The starting design is a 76-residue minibinder that lays two helices against its target, ribosome-binding factor A from Chloroflexota.

Target sequence: MDDRRIKKINDLLQEELGWLITTELKDPRLSLLLTVTKVISNKDLKSAKIMVSVMGSPEEQQNAIKALNDASGYIHNELKSKIRLRYLPYLKFLLDDSIDNLINLPNTAD

Starting design: SDEDDDDDDDRRRRLRRRNERQYQILIRKFRATKRLLRAFIESGGDPYEIILLRLQIRQLKRLIRRAERKIRAADQ

Co-folded model of the target and the binder:
Amino acid sequence: MDDRRIKKINDLLQEELGWLITTELKDPRLSLLLTVTKVISNKDLKSAKIMVSVMGSPEEQQNAIKALNDASGYIHNELKSKIRLRYLPYLKFLLDDSIDNLINLPNTAD
Amino acid sequence: SDEDDDDDDDRRRRLRRRNERQYQILIRKFRATKRLLRAFIESGGDPYEIILLRLQIRQLKRLIRRAERKIRAADQ
Repeated sequence: MDDRRIKKINDLLQEELGWLITTELKDPRLSLLLTVTKVISNKDLKSAKIMVSVMGSPEEQQNAIKALNDASGYIHNELKSKIRLRYLPYLKFLLDDSIDNLINLPNTAD
Repeated sequence: SDEDDDDDDDRRRRLRRRNERQYQILIRKFRATKRLLRAFIESGGDPYEIILLRLQIRQLKRLIRRAERKIRAADQ
């Protein structure tokens, strides 16, 4: 898979996940303080790691990541209706506690 | 048929309500995040958390603009 195409897919997933998590998931463990900071897809697009920054206590962070992974099937089905990919990667949500990924968030998604 | 027109009207009403709900969710989060940022700045809060809150506000502004576009498109 071309690295430019992988990057476009990662950017698309990041944007659509940000929208879906913020506006459609109602689980109380998903607070106002969540940001999808990075998407890392495998070159074969079978799986993607979704890095999420969570502002809160360690327990609140764990609960948010668990809620996202508990909802991963629902999230996958919702993304299928929005993204025209032949294969949509399986999603694994991971805590991001690094400032580097936060600084690298896209500014130009207007 | 008249039944097809009623189904289309019901679908449009449901879409408008969904779009408005999404917009209100984003506005509430935006206002809450701005209040939290203000509180962190006033208390001399952790610079990392202040950066996160500022970037969250930027993200919420982009999402609000998207929600506004969806509302306008549904009114067409």

Binder residues Q22, L26 and K29 in helix 1, with L63, A67 and K70 in helix 2, gather around the target helix bearing W19, T22 and T23. Binder R18 and R66 form salt bridges with target E24 and E16, respectively. Toward the turn between the helices, binder F40, E49, L52 and L53 meet target M55, Y48 reaches target I99 and L102, and Q56 hydrogen-bonds to the backbone of target L34.

All structures and binding effects here are computed rather than measured, and could be mistaken. Each trial makes one replacement in the binder and is compared with the parent sequence, the best design up to that point.

## Trial 1: position 36

Does L36F leave the binder's affinity intact?

Result: No, predicted affinity drops. In helix 1, leucine grazes target L33 and M55, while phenylalanine grazes only M55. Binder L53 picks up L33, but the rigid ring finds no new partner and may fit this spot less well.

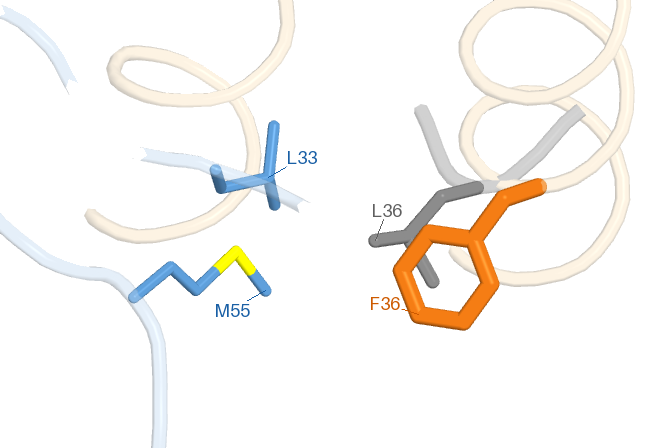
L36F beside target L33 and M55, with the old side chain gray, the new one orange and target residues blue. Dashes in these pictures mark polar contacts in a single prediction; the description keeps to bonds found in a majority of the models.

## Trial 2: position 53

Good or bad for binding: L53I?

Result: Neither, by prediction. Both hydrophobic side chains rest against target M55 from helix 2, so the branching seems to matter little. Binder Q56 loses its hydrogen bond to the target L34 backbone at no evident cost.

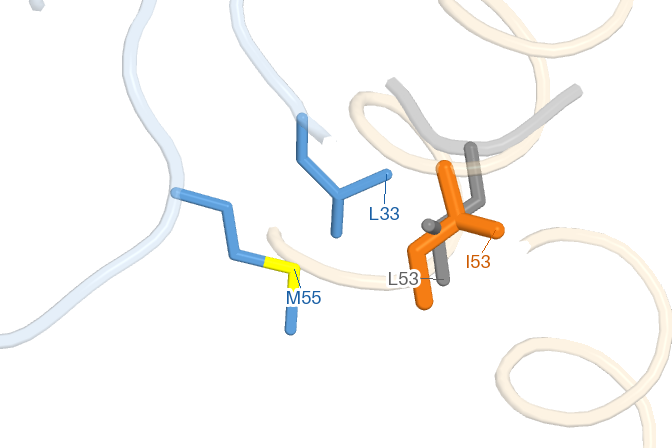
L53I with target L33 and M55.

## Trial 3: position 29

In short, what is the expected effect of K29Y on binding?

Result: It is expected to diminish binding. Lysine and tyrosine both lean on target T22 from helix 1, so the contacts do not explain the loss. Lysine's flexibility or charge may suit this spot better.

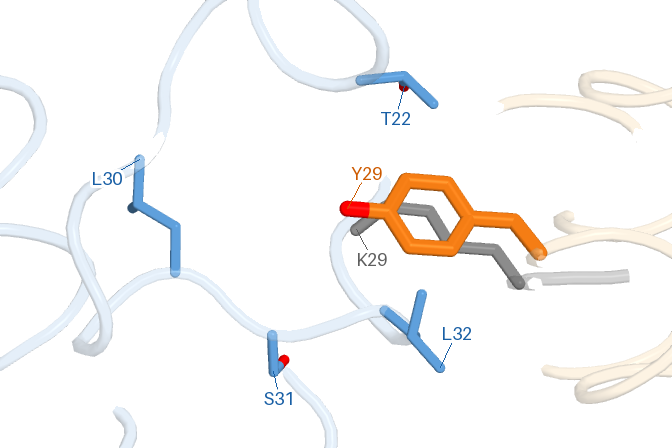
K29Y near target T22, L30, S31 and L32.

## Trial 4: position 58

Say whether R58K hurts or helps binding.

Result: Neither, in the model. Arginine at this helix 2 position has no lasting contact with the target, while lysine reaches target N107. The positive charge is preserved, and touching that loop apparently adds little.

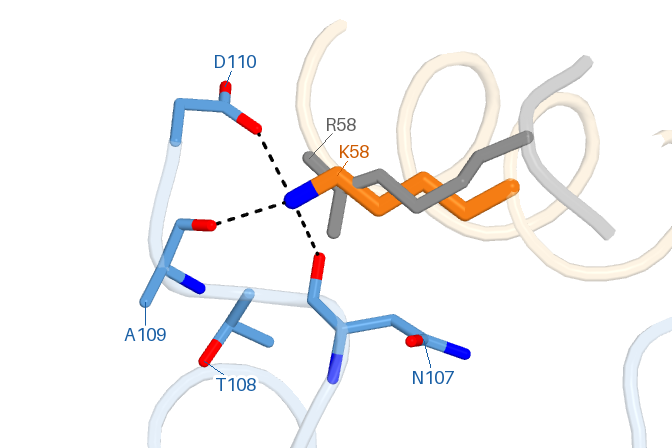
R58K near target N107, T108 and D110.

## Trial 5: position 22

Is affinity preserved with Q22Y?

Result: No, predicted affinity drops sharply. Tyrosine keeps glutamine's contacts from helix 1 to target W19 and T23 and extends to E24. Binder R58 gains target N107, but R18 loses its salt bridge with E24 and moves away from the like charge of target K82. The bulky ring may crowd out that salt bridge.

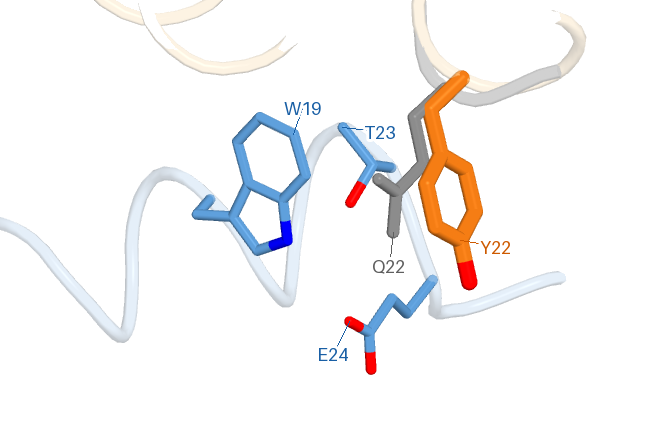
Q22Y with target W19, T23 and E24.

## Trial 6: position 66

Is R66F good or bad for binding?

Result: Bad, by a large predicted margin. From helix 2, arginine lies against target W19 and pairs with E16. Phenylalanine touches both, plus target E15, but offers these acidic residues no countercharge, a likely reason for the loss. Binder F40 and L63 also let go of target M55 and T22, respectively. New polar links from binder R18 and Q22 do not compensate.

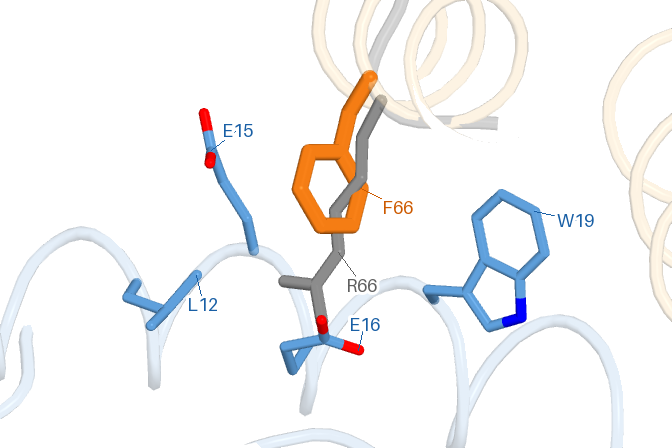
R66F near target E15, E16 and W19, with the old binder laid onto the new pose.

## Trial 7: position 55

What is the expected effect of L55M?

Result: Essentially no effect on binding is expected. The binder's leucine in helix 2 has no consistent partner, whereas the longer methionine reaches target L102. That hydrophobic contact seems too marginal to matter, and the starting design remains the parent sequence.

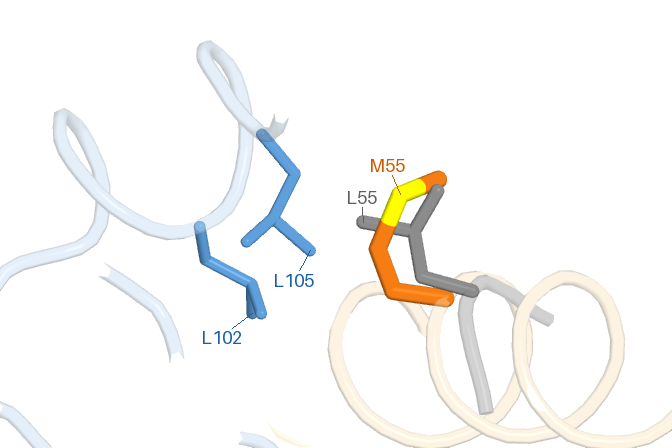
L55M beside target L102 and L105.

## Trial 8: position 56

Does Q56H hurt or help binding?

Result: It helps, according to the prediction. In helix 2, glutamine touches target L33 and hydrogen-bonds to the L34 backbone. Histidine keeps both interactions, settles against L34 and adds a hydrogen bond to target T35. Nearby, binder Q59 gains hydrogen bonds to the backbone of target L34 and V36, while R18 moves away from target K82.

A compact ring that can both donate and accept hydrogen bonds plausibly suits this strand, where polar groups lie beside hydrophobic side chains. Q56H is carried forward into the parent sequence.

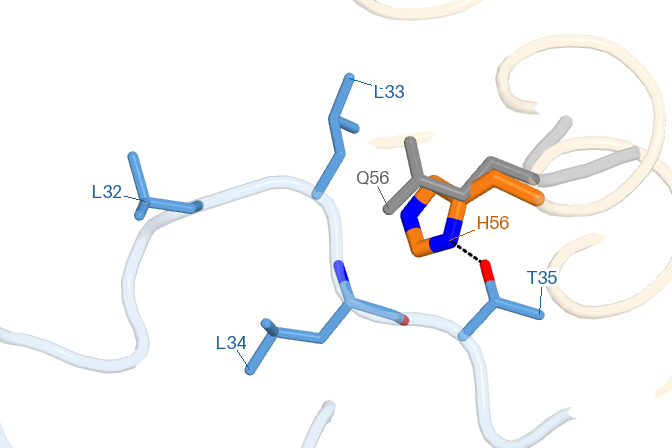
Q56H with target L32, L33, L34 and T35.

## Trial 9: position 63

Does L63T leave affinity intact?

Result: No, modelled affinity falls. Leucine in helix 2 covers target G18, W19 and T22, but threonine reaches only W19, and the binder shifts. Binder L52 and L55 gain contacts around target I99, while F40 and E49 leave target M55 and H56 loses its backbone hydrogen bond. The short, polar threonine probably cannot fill the space left open by the target's glycine.

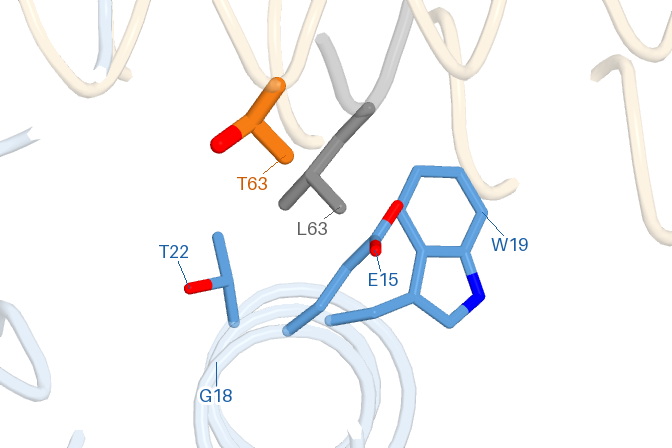
L63T with target G18, W19 and T22.

## Trial 10: position 48

Good or bad for binding: Y48R?

Result: Neither good nor bad, as computed. Tyrosine, early in helix 2, touches target I99. Arginine keeps that contact, adds target I103 and forms a salt bridge with D100, while binder R18 again approaches the like charge of target K82. The new bridge may be too exposed to water to contribute much.

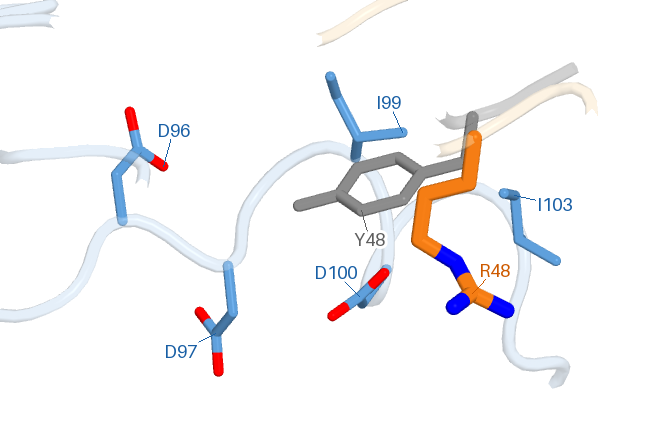
Y48R near target I99, D100 and I103.

## Trial 11: position 66

What effect is expected from R66F in the parent sequence carrying H56?

Result: It is expected to diminish binding greatly. Arginine here sits close to positive target K82, yet trading it for a ring against target E15, E16 and W19 again costs the E16 salt bridge and binder L63's contact with target T22. Binder Q22 and I25 gain contacts with target E24 and T23, respectively, without rescuing the design. The repeated loss supports a need for positive charge here.

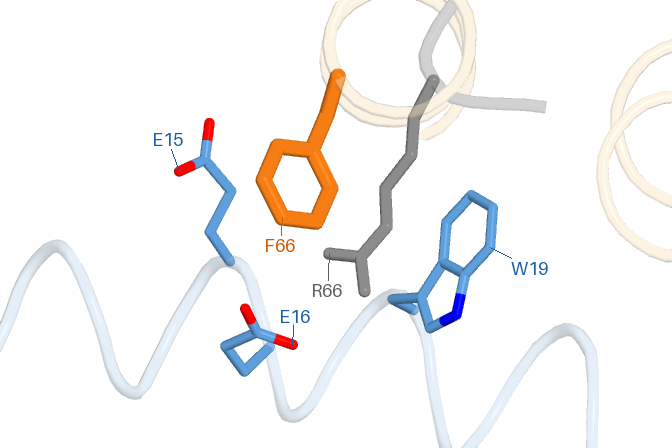
R66F with target E15, E16 and W19.

## Trial 12: position 48

Say whether Y48V hurts or helps binding.

Result: Neither, the prediction suggests. Valine retains tyrosine's contact with target I99 and also meets D100 and I103. Since aromatic, charged and small hydrophobic residues all fare alike, this position appears tolerant.

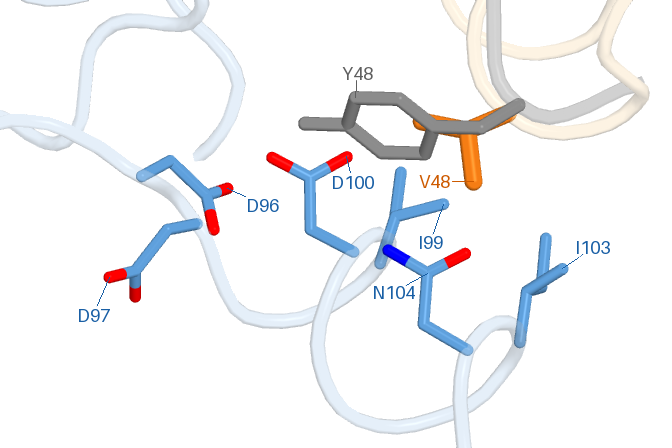
Y48V near target I99, D100 and I103.

## Trial 13: position 26

Is affinity preserved with L26H?

Result: No, predicted affinity drops steeply. Leucine in helix 1 nestles among target W19, T22 and T23. With histidine, the binder cannot be placed reliably, so its new contacts are unknown. A polar ring may be a poor substitute in a spot that is probably shielded from water.

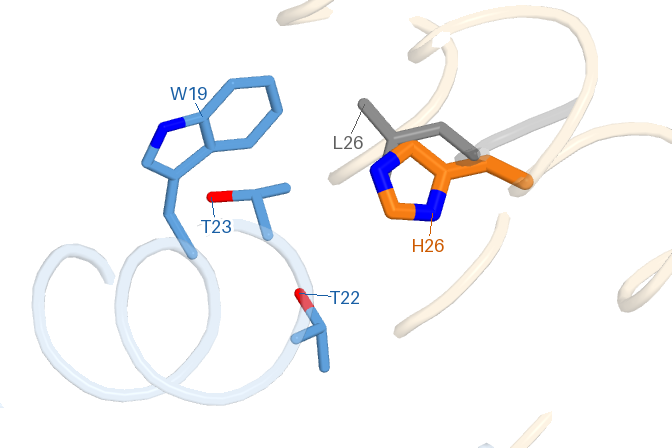
L26H with target W19, T22 and T23.

## Trial 14: position 40

Is F40I good or bad for binding?

Result: Neither, in the model. Phenylalanine, late in helix 1, rests on target M55, which the smaller isoleucine only skims. Loosening this contact appears to cost little.

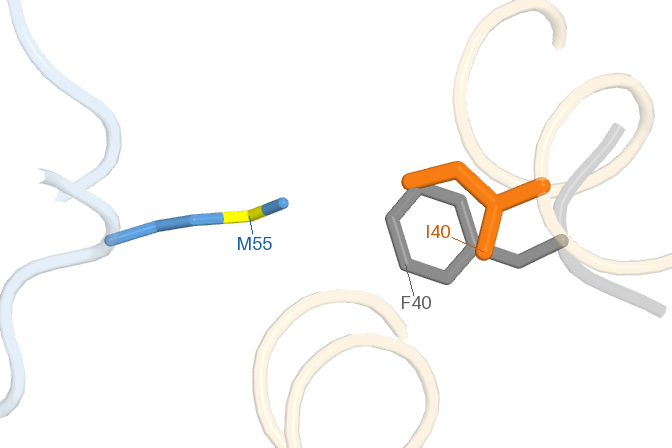
F40I beside target M55.

## Trial 15: position 32

Briefly, what is the expected effect of A32E?

Result: It is expected to have almost no effect. Neither alanine nor glutamate at this helix 1 position engages the target consistently, so the added charge probably faces water. The parent sequence still carries only Q56H.

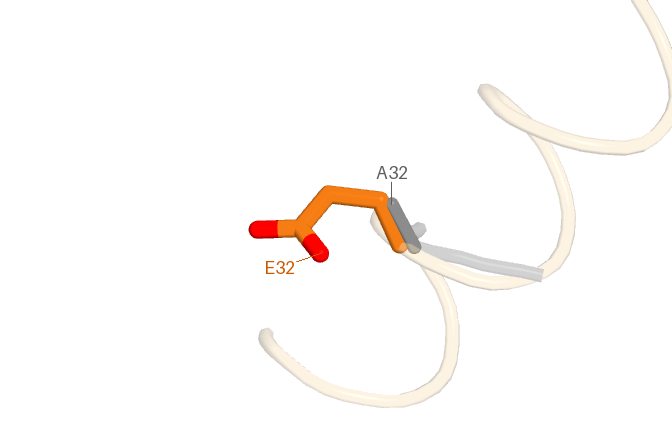
A32E, with no target residue close enough to be drawn.

## Trial 16: position 33

Does T33Q hurt or help binding?

Result: It is predicted to help. The binder's threonine and glutamine both touch target L33 from helix 1. Binder L52 gains target I99, and L55 gains I99 and I103, while F40 and E49 leave target M55 and H56 loses its hydrogen bond to the L34 backbone.

The same changes accompanied the poorer L63T design, so they do not by themselves explain the gain. Glutamine favors a helix more than threonine does, which may contribute. T33Q joins Q56H in the parent sequence.

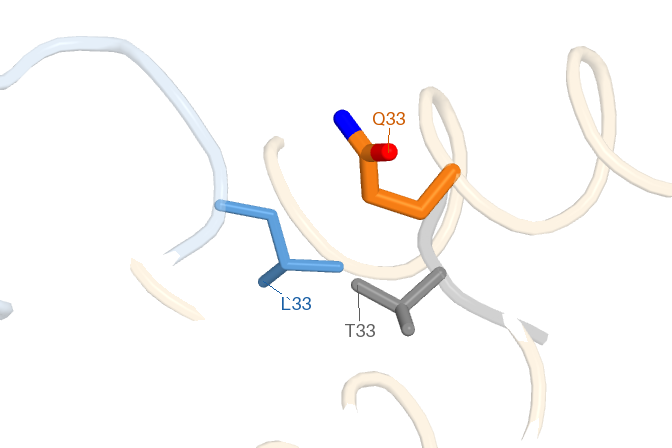
T33Q beside target L33.

## Trial 17: position 59

Does Q59F leave affinity intact?

Result: No, computed affinity declines. From helix 2, glutamine touches target T35 and L105 and hydrogen-bonds to the P106 backbone. Phenylalanine keeps T35 and reaches target G18, but loses L105 and cannot form that bond. Binder R62 also releases P106, although I51 gains target I99. A weaker hold on the target's terminal loop is a plausible cause.

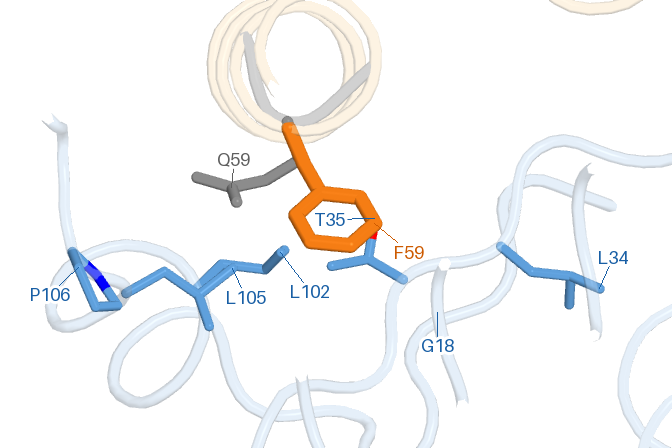
Q59F with target G18, T35, L105 and P106.

## The final design

The best design overall carries T33Q+Q56H. It is predicted to bind far better than the starting design, and its interface is modelled with confidence.

Final sequence: SDEDDDDDDDRRRRLRRRNERQYQILIRKFRAQKRLLRAFIESGGDPYEIILLRLHIRQLKRLIRRAERKIRAADQ

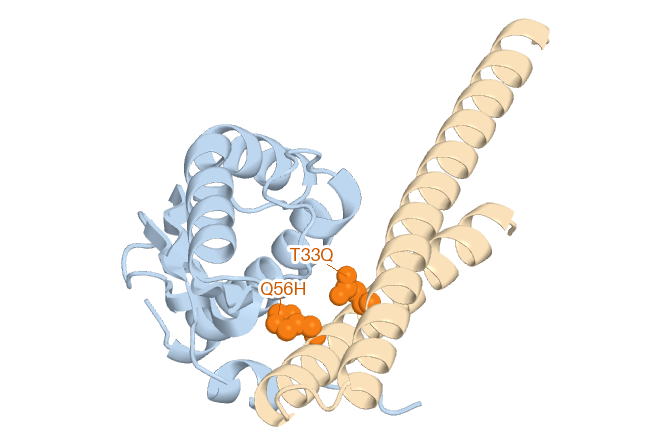
The whole final complex, with the target pale blue, the binder pale orange and the side chains changed by T33Q+Q56H as orange spheres.

## What this target wants

Around target W19, T22 and T23, the predictions favor hydrophobic leucines at binder positions 26 and 63, flanked by slender, polar Q22 and K29. They also favor arginine at 66, which both lies against target W19 and pairs with E16.

Along the target strand, they favor histidine at 56, which in the final model hydrogen-bonds to target T35 and S53 and touches L33, L34, M55 and L102. Glutamine is preferred over threonine at 33, and over phenylalanine at 59, where it bonds to the target P106 backbone.

Binder L52, L53 and L55 supply hydrophobic cover for the target surface formed by M55, I99, L102 and I103. Positions 53 and 55 accept the similar residues tried, and 32, 40, 48 and 58 also show some freedom.

The predictions argue against polar replacements for binder L26 and L63, and against large aromatic rings at 22, 29, 36, 59 and 66. Extra contacts alone are a poor guide, especially when they come at the expense of a salt bridge or hydrogen bond.